Biochemist: The target is the homeodomain phBC6A51-type domain-containing protein from Parachlamydia acanthamoebae.

Target sequence: MKSHTELTKRQLQVLPYLLSCSSYEEAARQANVSVKQIYCWLKTSAFKTELDRRRNEIIEEAVNKLKYNTTRAADTLVSLLSHSNPTIQRGVANDLLNHVAKFIELHEIEERIQLLEVKVK

Starting minibinder sequence: MRDEILEEAKKLSKEFEEIIEELEKAIKSDDGDDDDDIEELASTISALMSAIYDFLKFLLRIL

Here is the predicted structure of the unmutated complex.
Amino acid sequence: MKSHTELTKRQLQVLPYLLSCSSYEEAARQANVSVKQIYCWLKTSAFKTELDRRRNEIIEEAVNKLKYNTTRAADTLVSLLSHSNPTIQRGVANDLLNHVAKFIELHEIEERIQLLEVKVK
Amino acid sequence: MRDEILEEAKKLSKEFEEIIEELEKAIKSDDGDDDDDIEELASTISALMSAIYDFLKFLLRIL
Repeated sequence: MKSHTELTKRQLQVLPYLLSCSSYEEAARQANVSVKQIYCWLKTSAFKTELDRRRNEIIEEAVNKLKYNTTRAADTLVSLLSHSNPTIQRGVANDLLNHVAKFIELHEIEERIQLLEVKVK
Repeated sequence: MRDEILEEAKKLSKEFEEIIEELEKAIKSDDGDDDDDIEELASTISALMSAIYDFLKFLLRIL
């Protein structure tokens, strides 16, 4: 069992609560550990690094979901271009035109995020 | 600060999915009485798209 830099079972069990709760006090309560224990673990490099790694994964997932939802929203608005009500058709067409530059900007933002990931390495 | 970024991203994503689902339901109705709801939902989706653009640009500034 190779685990010197790995977390204990208790530390692993607490991490989900630290990721989901709005405060260390609530995370401690839900995980049934003391807040003092959590602060002690946060001072260790292994625990802090793993917590940060999991936070970064969740942030990346959230950003990817936002990009997907933006594309899905655009597809849904495009489907309204075929709506029988011409007032809705015109409104949606105008909205899509206004967002074209924003879609281009989102693509550029994504490229910058990828460059920052390389730079952090 | 990363907790705040994560919570905001989750909130925006959830609001987007809910509004898109409501709009899709309204579109599937052929009843013309739904057109005011469809217009309002489409406007809300456009506002959320703008909020997401601003949020992503903010992320670039703090990195």

Structural biologist: Every structure and every change in binding described here is predicted, not measured.

Biochemist: The first trial changes the binder's leucine 63 to isoleucine. What happens?

Structural biologist: The predicted binding is about the same. This residue ends the chain, outside the helices, and neither side chain keeps a lasting hold on the target. The starting design remains the parent.

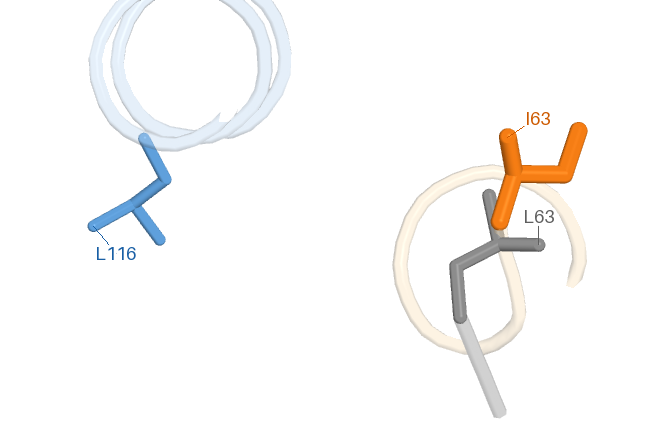
Leucine 63 to isoleucine near the target's Leu116, with the old side chain gray, the new one orange and target residues blue. Each close-up shows one of several predicted models, with close polar atoms joined by dashes; the text goes by what most predictions agree on, which may be fewer bonds.

Biochemist: What about phenylalanine 16 to leucine, in the binder's first helix?

Structural biologist: The calculation favors it, and this design becomes the parent. Phe16 lies against the target's Asn69, Thr70 and Ala73, while Leu16 keeps Asn69 and Ala73. No contact is gained, so I can only infer that a smaller aliphatic group fits there more comfortably than a ring.

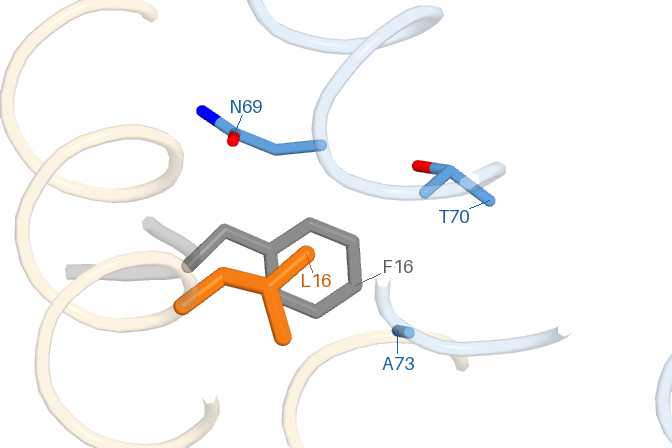
Phenylalanine 16 to leucine, with the target's Asn69, Thr70 and Ala73.

Biochemist: And arginine 2 to phenylalanine, at the start of that helix?

Structural biologist: That is predicted to stabilize the complex, so it is carried forward. Arg2 makes a salt bridge with the target's Asp52 and a hydrogen bond with its Asn56, and touches its Ile59. Phe2 gives up the polar links, settles against the target's Arg55, Ile58 and Ile59, and bonds backbone to backbone with its Leu19. Covering those isoleucines is probably worth more than a salt bridge that competes with water.

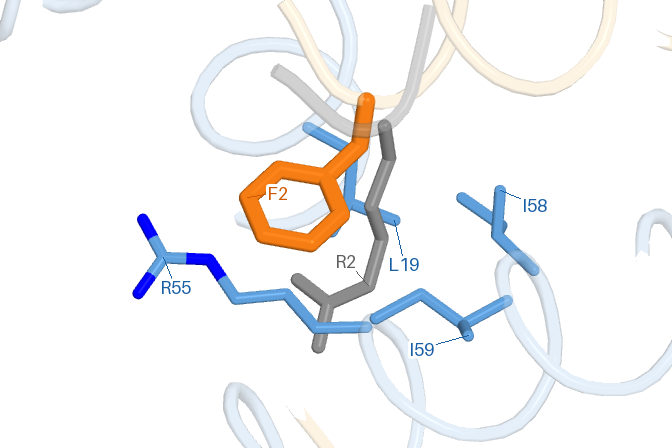
Arginine 2 to phenylalanine, with the old binder laid onto the new pose and the target's Leu19, Arg55, Ile58 and Ile59 drawn.

Biochemist: In the binder's second helix, how does leucine 56 to phenylalanine fare?

Structural biologist: It is predicted to bind worse, and Leu56 stays. The leucine sits among the target's Val63, Leu66, Lys67 and Leu106. The ring loses Lys67, and farther along, the binder's Met49 loses the target's Ala74. Phenylalanine suits the chemistry of this site, but may be too bulky for it.

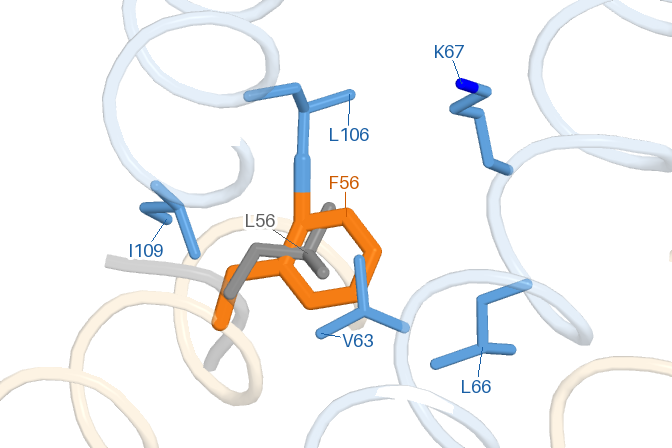
Leucine 56 to phenylalanine, with the target's Val63, Leu66, Lys67 and Leu106.

Biochemist: Suppose alanine 9 to methionine, serine 13 to asparagine and tyrosine 53 to glutamate come together?

Structural biologist: The calculation is indifferent, and the parent stands. In the first helix, Met9 adds the target's Ile59 and Val63 to the alanine's partners, Ala62 and Leu66. Asn13 keeps the serine's hydrogen bond to the target's Asn69 and reaches its Lys65 and Leu66. In the second helix, Glu53 retains the tyrosine's neighbors and hydrogen-bonds to the target's His99. However, the backbone bonds at the binder's N-terminus disappear. Gains and losses may cancel, and I cannot separate them.

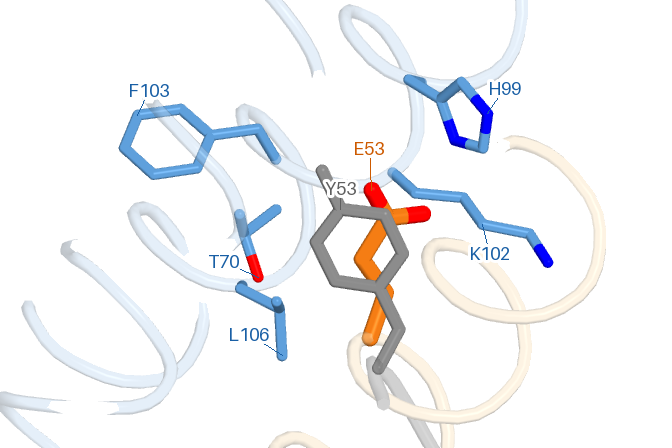
Tyrosine 53 to glutamate, with the target's His99, Lys102, Phe103 and Leu106.

Biochemist: What does tyrosine 53 to phenylalanine do on its own?

Structural biologist: It leaves the predicted binding essentially unchanged, so Tyr53 is retained. Both rings lie against the target's His99 and Lys102, with the phenylalanine touching Phe103 in place of Leu106. The hydroxyl appears dispensable.

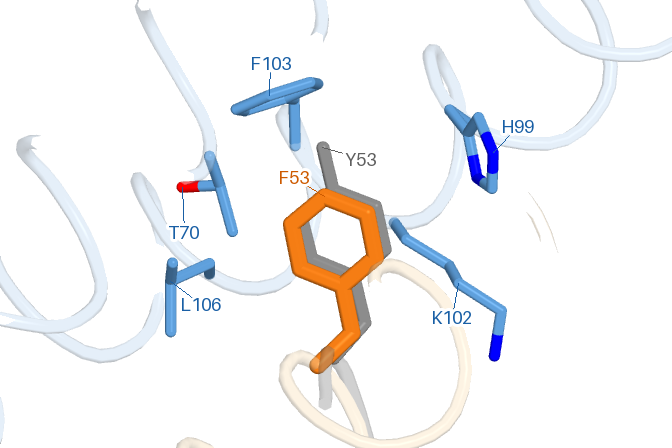
Tyrosine 53 to phenylalanine, with the target's His99, Lys102, Phe103 and Leu106.

Biochemist: A turn further along, what about lysine 57 to isoleucine?

Structural biologist: It is neither favored nor disfavored, and the parent keeps Lys57. Isoleucine still touches the target's Glu105 and Ile109, but loses Leu106 and the salt bridge to Glu105. The binder's Arg61 takes over that bridge, and its Asp54 pairs with the target's Lys102, which may compensate.

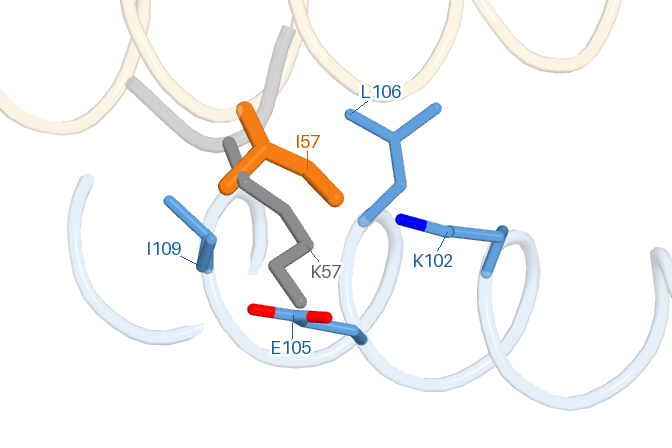
Lysine 57 to isoleucine, with the target's Lys102, Glu105, Leu106 and Ile109.

Biochemist: Back near the N-terminus, what comes of aspartate 3 to glutamate?

Structural biologist: The complex is predicted to be about as stable, and the parent is unchanged. Asp3 only grazes the target's Leu19, Ser20 and Ile58. Glu3 rests against Ser20 and makes a backbone bond with Leu19, but these contacts at the rim seem to count for little.

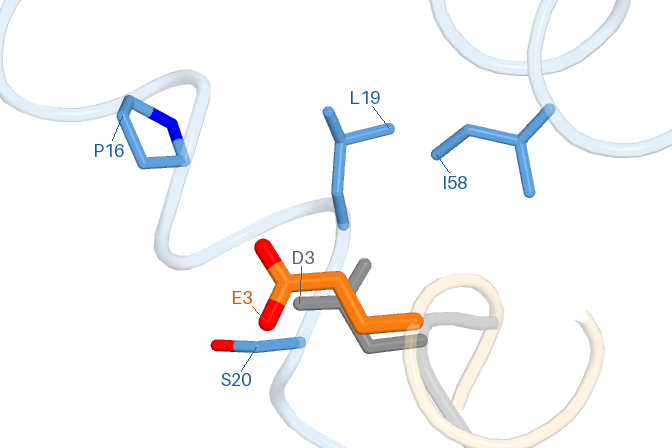
Aspartate 3 to glutamate, with the target's Leu19, Ser20 and Ile58.

Biochemist: And phenylalanine 2 to tryptophan, aspartate 3 to glutamate and leucine 59 to proline, all at once?

Structural biologist: The set is disfavored by the calculation and is dropped. Trp2 gains side-chain contact with the target's Leu19 but loses its Ile58, while Glu3 lies by its Leu19 and Ser20. In the second helix, Pro59 abandons the leucine's partners, the target's Ala62 and Val63, for its Ile59. Glu3 alone is neutral, and I suspect the proline because it disrupts helical hydrogen bonding, but the tryptophan could contribute.

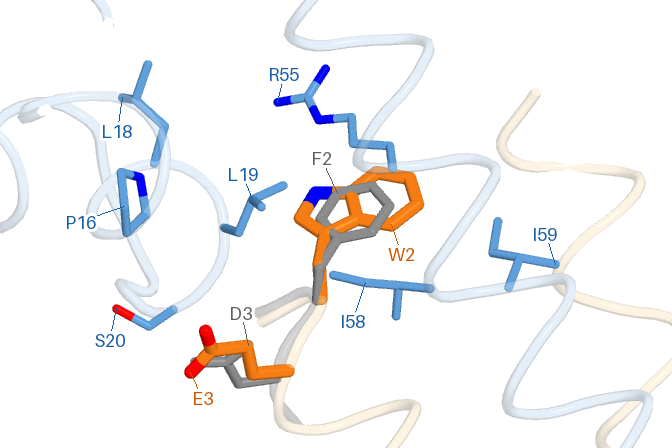
Phenylalanine 2 to tryptophan and aspartate 3 to glutamate, with the target's Leu19, Ser20, Arg55, Ile58 and Ile59.

Biochemist: Midway along the second helix, what does methionine 49 to isoleucine give?

Structural biologist: It is predicted to destabilize the complex, so Met49 stays. The methionine reaches the target's Thr70, Ala73 and Ala74 as well as His99. Isoleucine keeps His99 and picks up Phe103, but loses the rest. A long, flexible side chain probably fills this space in a way that a shorter, branched one cannot.

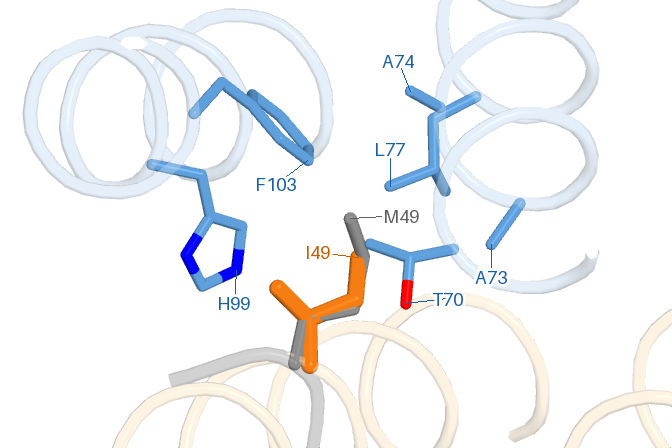
Methionine 49 to isoleucine, with the target's Thr70, Ala73, Ala74, His99 and Phe103.

Biochemist: How about serine 46 to tyrosine, a turn earlier?

Structural biologist: This design is expected to bind worse and is set aside. Ser46 hydrogen-bonds to the target's Asp95 and His99. Tyrosine leans on those residues instead and bonds to Asn98, while the binder's Met49 loses the target's Ala74. A small hydroxyl seems to match this polar spot, where a ring may push the helices apart.

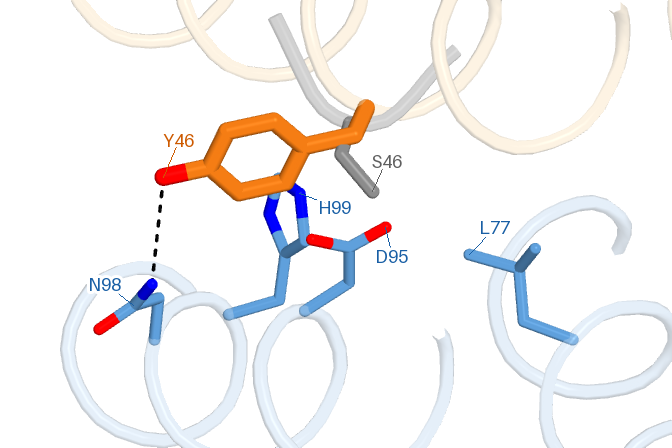
Serine 46 to tyrosine, with the target's Asp95, Asn98 and His99.

Biochemist: Returning to the first helix, what about leucine 16 to isoleucine?

Structural biologist: The calculation finds little difference, and Leu16 remains. In the current parent, the leucine touches the target's Thr70 as well as Asn69 and Ala73, whereas isoleucine misses Thr70. That fits the idea that a medium aliphatic side chain is enough here, with either branching pattern.

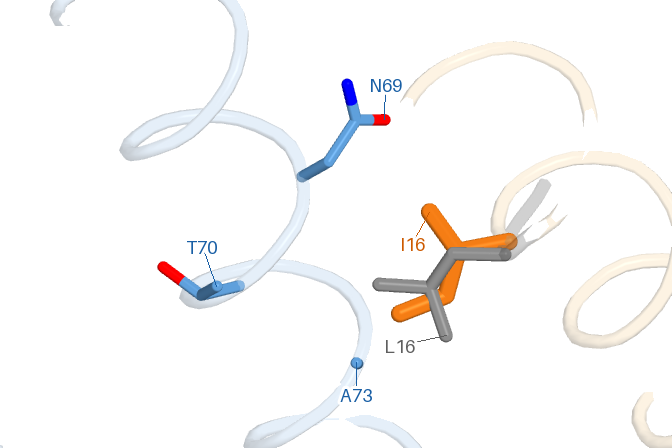
Leucine 16 to isoleucine, with the target's Asn69, Thr70 and Ala73.

Biochemist: What does reversing a charge do, with glutamate 24 to lysine?

Structural biologist: Predicted binding hardly moves, and the parent stands. Glu24 has only glancing contact with the target's Arg72 and Thr76. Lysine puts a like charge near Arg72, but the binder's Glu21 forms a salt bridge with that arginine, perhaps offsetting the repulsion.

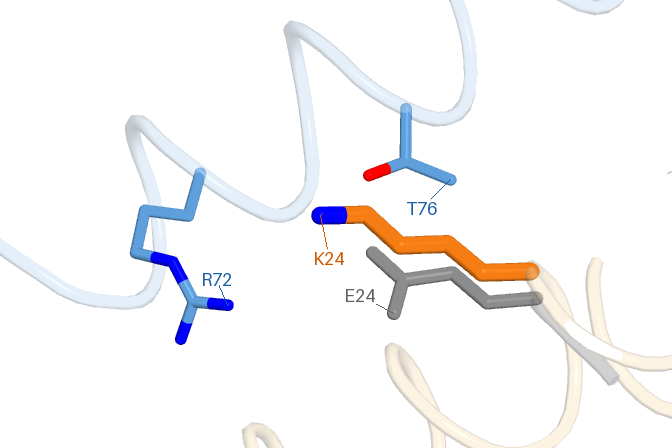
Glutamate 24 to lysine, with the target's Arg72 and Thr76.

Biochemist: Take glutamate 24 to aspartate, isoleucine 27 to histidine and leucine 59 to methionine together. What then?

Structural biologist: They are predicted to destabilize the complex, and none is kept. Asp24 just brushes the target's Thr76. His27, in the first helix, meets the target's Leu80 as the isoleucine does, and Met59 keeps the target's Ala62 and Val63. Elsewhere, the binder's Leu16 and Ile52 lose the target's Thr70. Histidine may be a poorer partner for a leucine, and aspartate is a weak helix former, but the contacts single out no cause.

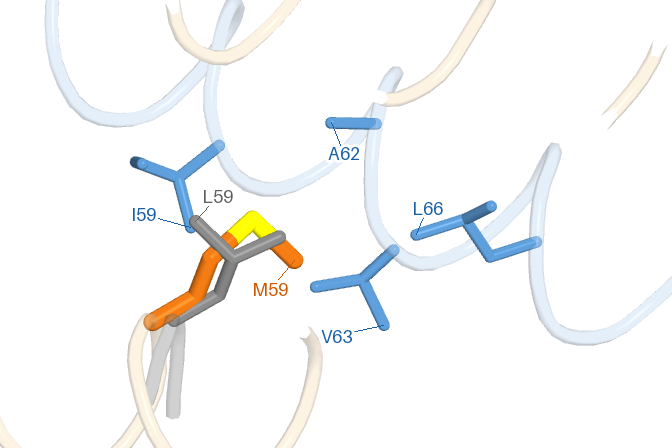
Leucine 59 to methionine, with the target's Ile59, Ala62, Val63 and Leu66.

Biochemist: And isoleucine 20 to tyrosine, in the first helix?

Structural biologist: It is predicted to bind about equally well, so Ile20 stays. Both side chains touch the target's Arg72 and Ala73. Tyrosine trades the target's Thr76 for a hydrogen bond to Asn69, while the binder's Ser46 loses its bond to the target's His99. There seems to be room for a ring, without a net benefit.

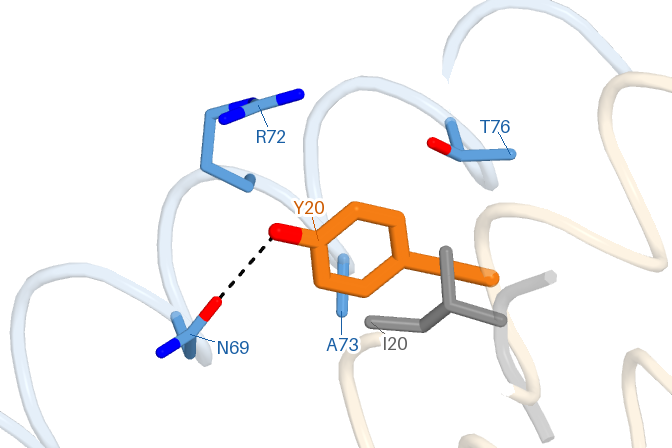
Isoleucine 20 to tyrosine, with the target's Asn69, Arg72, Ala73 and Thr76.

Biochemist: On the same helix, what happens with serine 13 to aspartate?

Structural biologist: It is favored by the calculation and gives the new parent. Aspartate keeps the serine's hydrogen bond to the target's Asn69, lies against its Lys65 and Leu66, and forms a salt bridge with Lys65. The N-terminal backbone bonds are lost. The earlier Asn13 makes similar contacts without the bridge, in a design with no predicted gain. That points to the charge, although the asparagine comes with other changes.

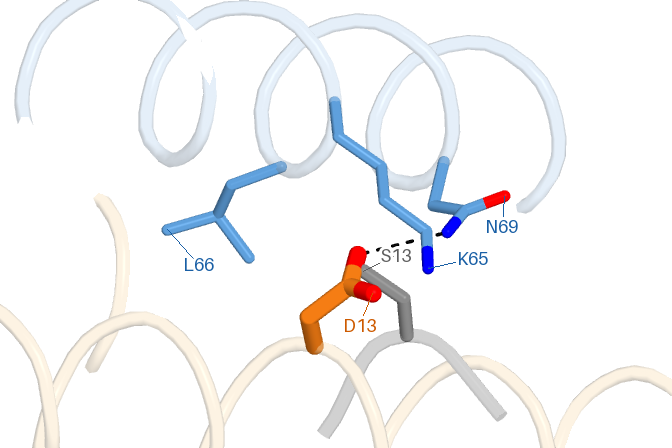
Serine 13 to aspartate, with the target's Lys65, Leu66 and Asn69.

Biochemist: At the C-terminus, what about leucine 60 to alanine, arginine 61 to leucine and leucine 63 to glutamine?

Structural biologist: The combination is predicted to bind better, and all three enter the parent. Leu60 rests against the target's Ile109, Glu110 and Ile113, which alanine merely skims. Arg61 has no stable partner, while Leu61 lightly touches Ile109 and Ile113. Gln63 gives up the contact Leu63 now has with Ile113 and drifts near the target's Glu117. The binder's Lys57 also shifts from the target's Leu106 to Ile109. These mostly lighter contacts do not explain the gain, and no single change can be credited.

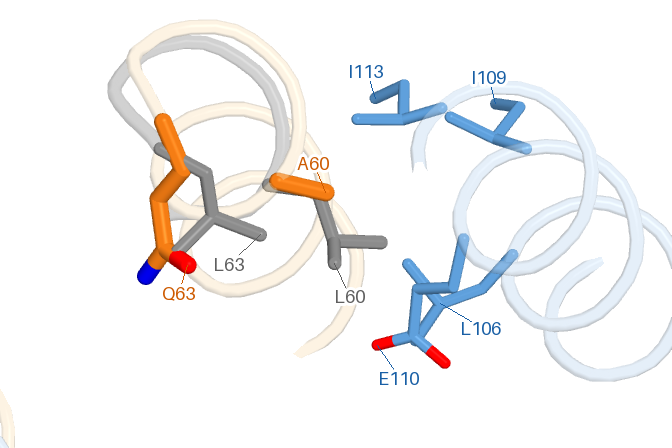
Leucine 60 to alanine and leucine 63 to glutamine, with the target's Leu106, Ile109, Glu110 and Ile113.

Biochemist: What does lysine 10 to alanine do in the first helix?

Structural biologist: It makes no real difference to the predicted binding, and Lys10 stays. Neither residue engages the target in a sustained way, so there is little to gain or lose.

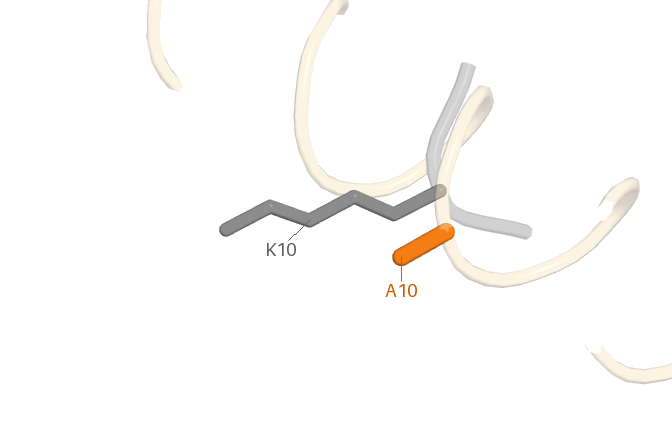
Lysine 10 to alanine, with no target residue close enough to be drawn.

Biochemist: And its neighbor, alanine 9 to serine?

Structural biologist: The calculation treats it as neutral, so the parent keeps Ala9. Both small side chains only just reach the target's Ala62 and Leu66, and the hydroxyl finds no partner on the target.

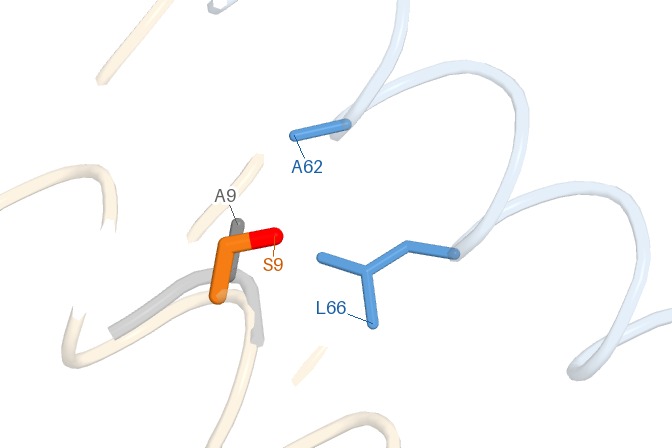
Alanine 9 to serine, with the target's Ala62 and Leu66.

Biochemist: Which design is best overall?

Structural biologist: The one carrying Phe2, Asp13, Leu16, Ala60, Leu61 and Gln63. It is predicted to bind far better than the starting design, and its interface is modelled with confidence.

Final sequence: MFDEILEEAKKLDKELEEIIEELEKAIKSDDGDDDDDIEELASTISALMSAIYDFLKFLALIQ

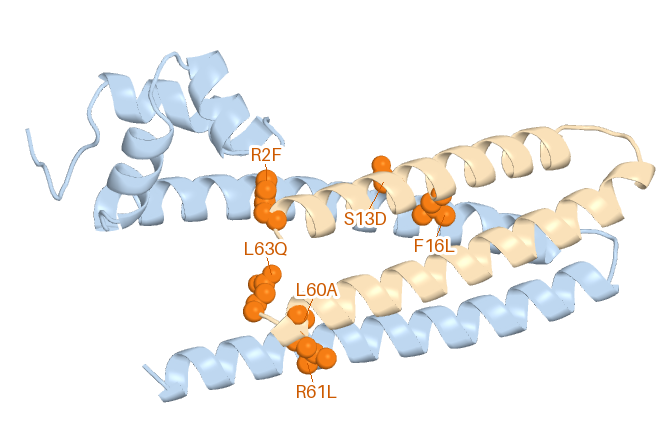
The whole final complex, with the target pale blue, the binder pale orange and the side chains that differ from the start as orange spheres.

Biochemist: So what does this target want from a binder?

Structural biologist: The predictions favor two helices laying well-fitted hydrophobic side chains along the target's helices, supported by polar pairs. On the binder's first helix, that means phenylalanine at 2 over the target's Ile58 and Ile59, aspartate at 13 for its Lys65 and Asn69, and leucine or isoleucine at 16 against its Ala73.

On the second helix, they favor a small hydroxyl at 46 for the target's Asp95 and His99, a long, flexible methionine at 49 reaching its Ala73 and Ala74, and leucine at 56 between its Val63 and Leu106. Either tyrosine or phenylalanine serves at 53. The binder's Leu23, Ile27 and Ile38 cover the target's Leu80, and its Asp35 bonds to the target's His83 and Asn85, though none of these is changed on its own. The C-terminal Ala60, Leu61 and Gln63 are favored as a group.

Biochemist: And what should a designer avoid?

Structural biologist: The predictions argue against large rings at binder positions 46 and 56, against isoleucine at 49 and, less certainly, against proline in the second helix. The single changes tried at 3, 9, 10, 20, 24 and 57 make little difference. An added contact is no guarantee of better predicted binding, so the calculation favors matching each side chain's size and charge to the patch it faces.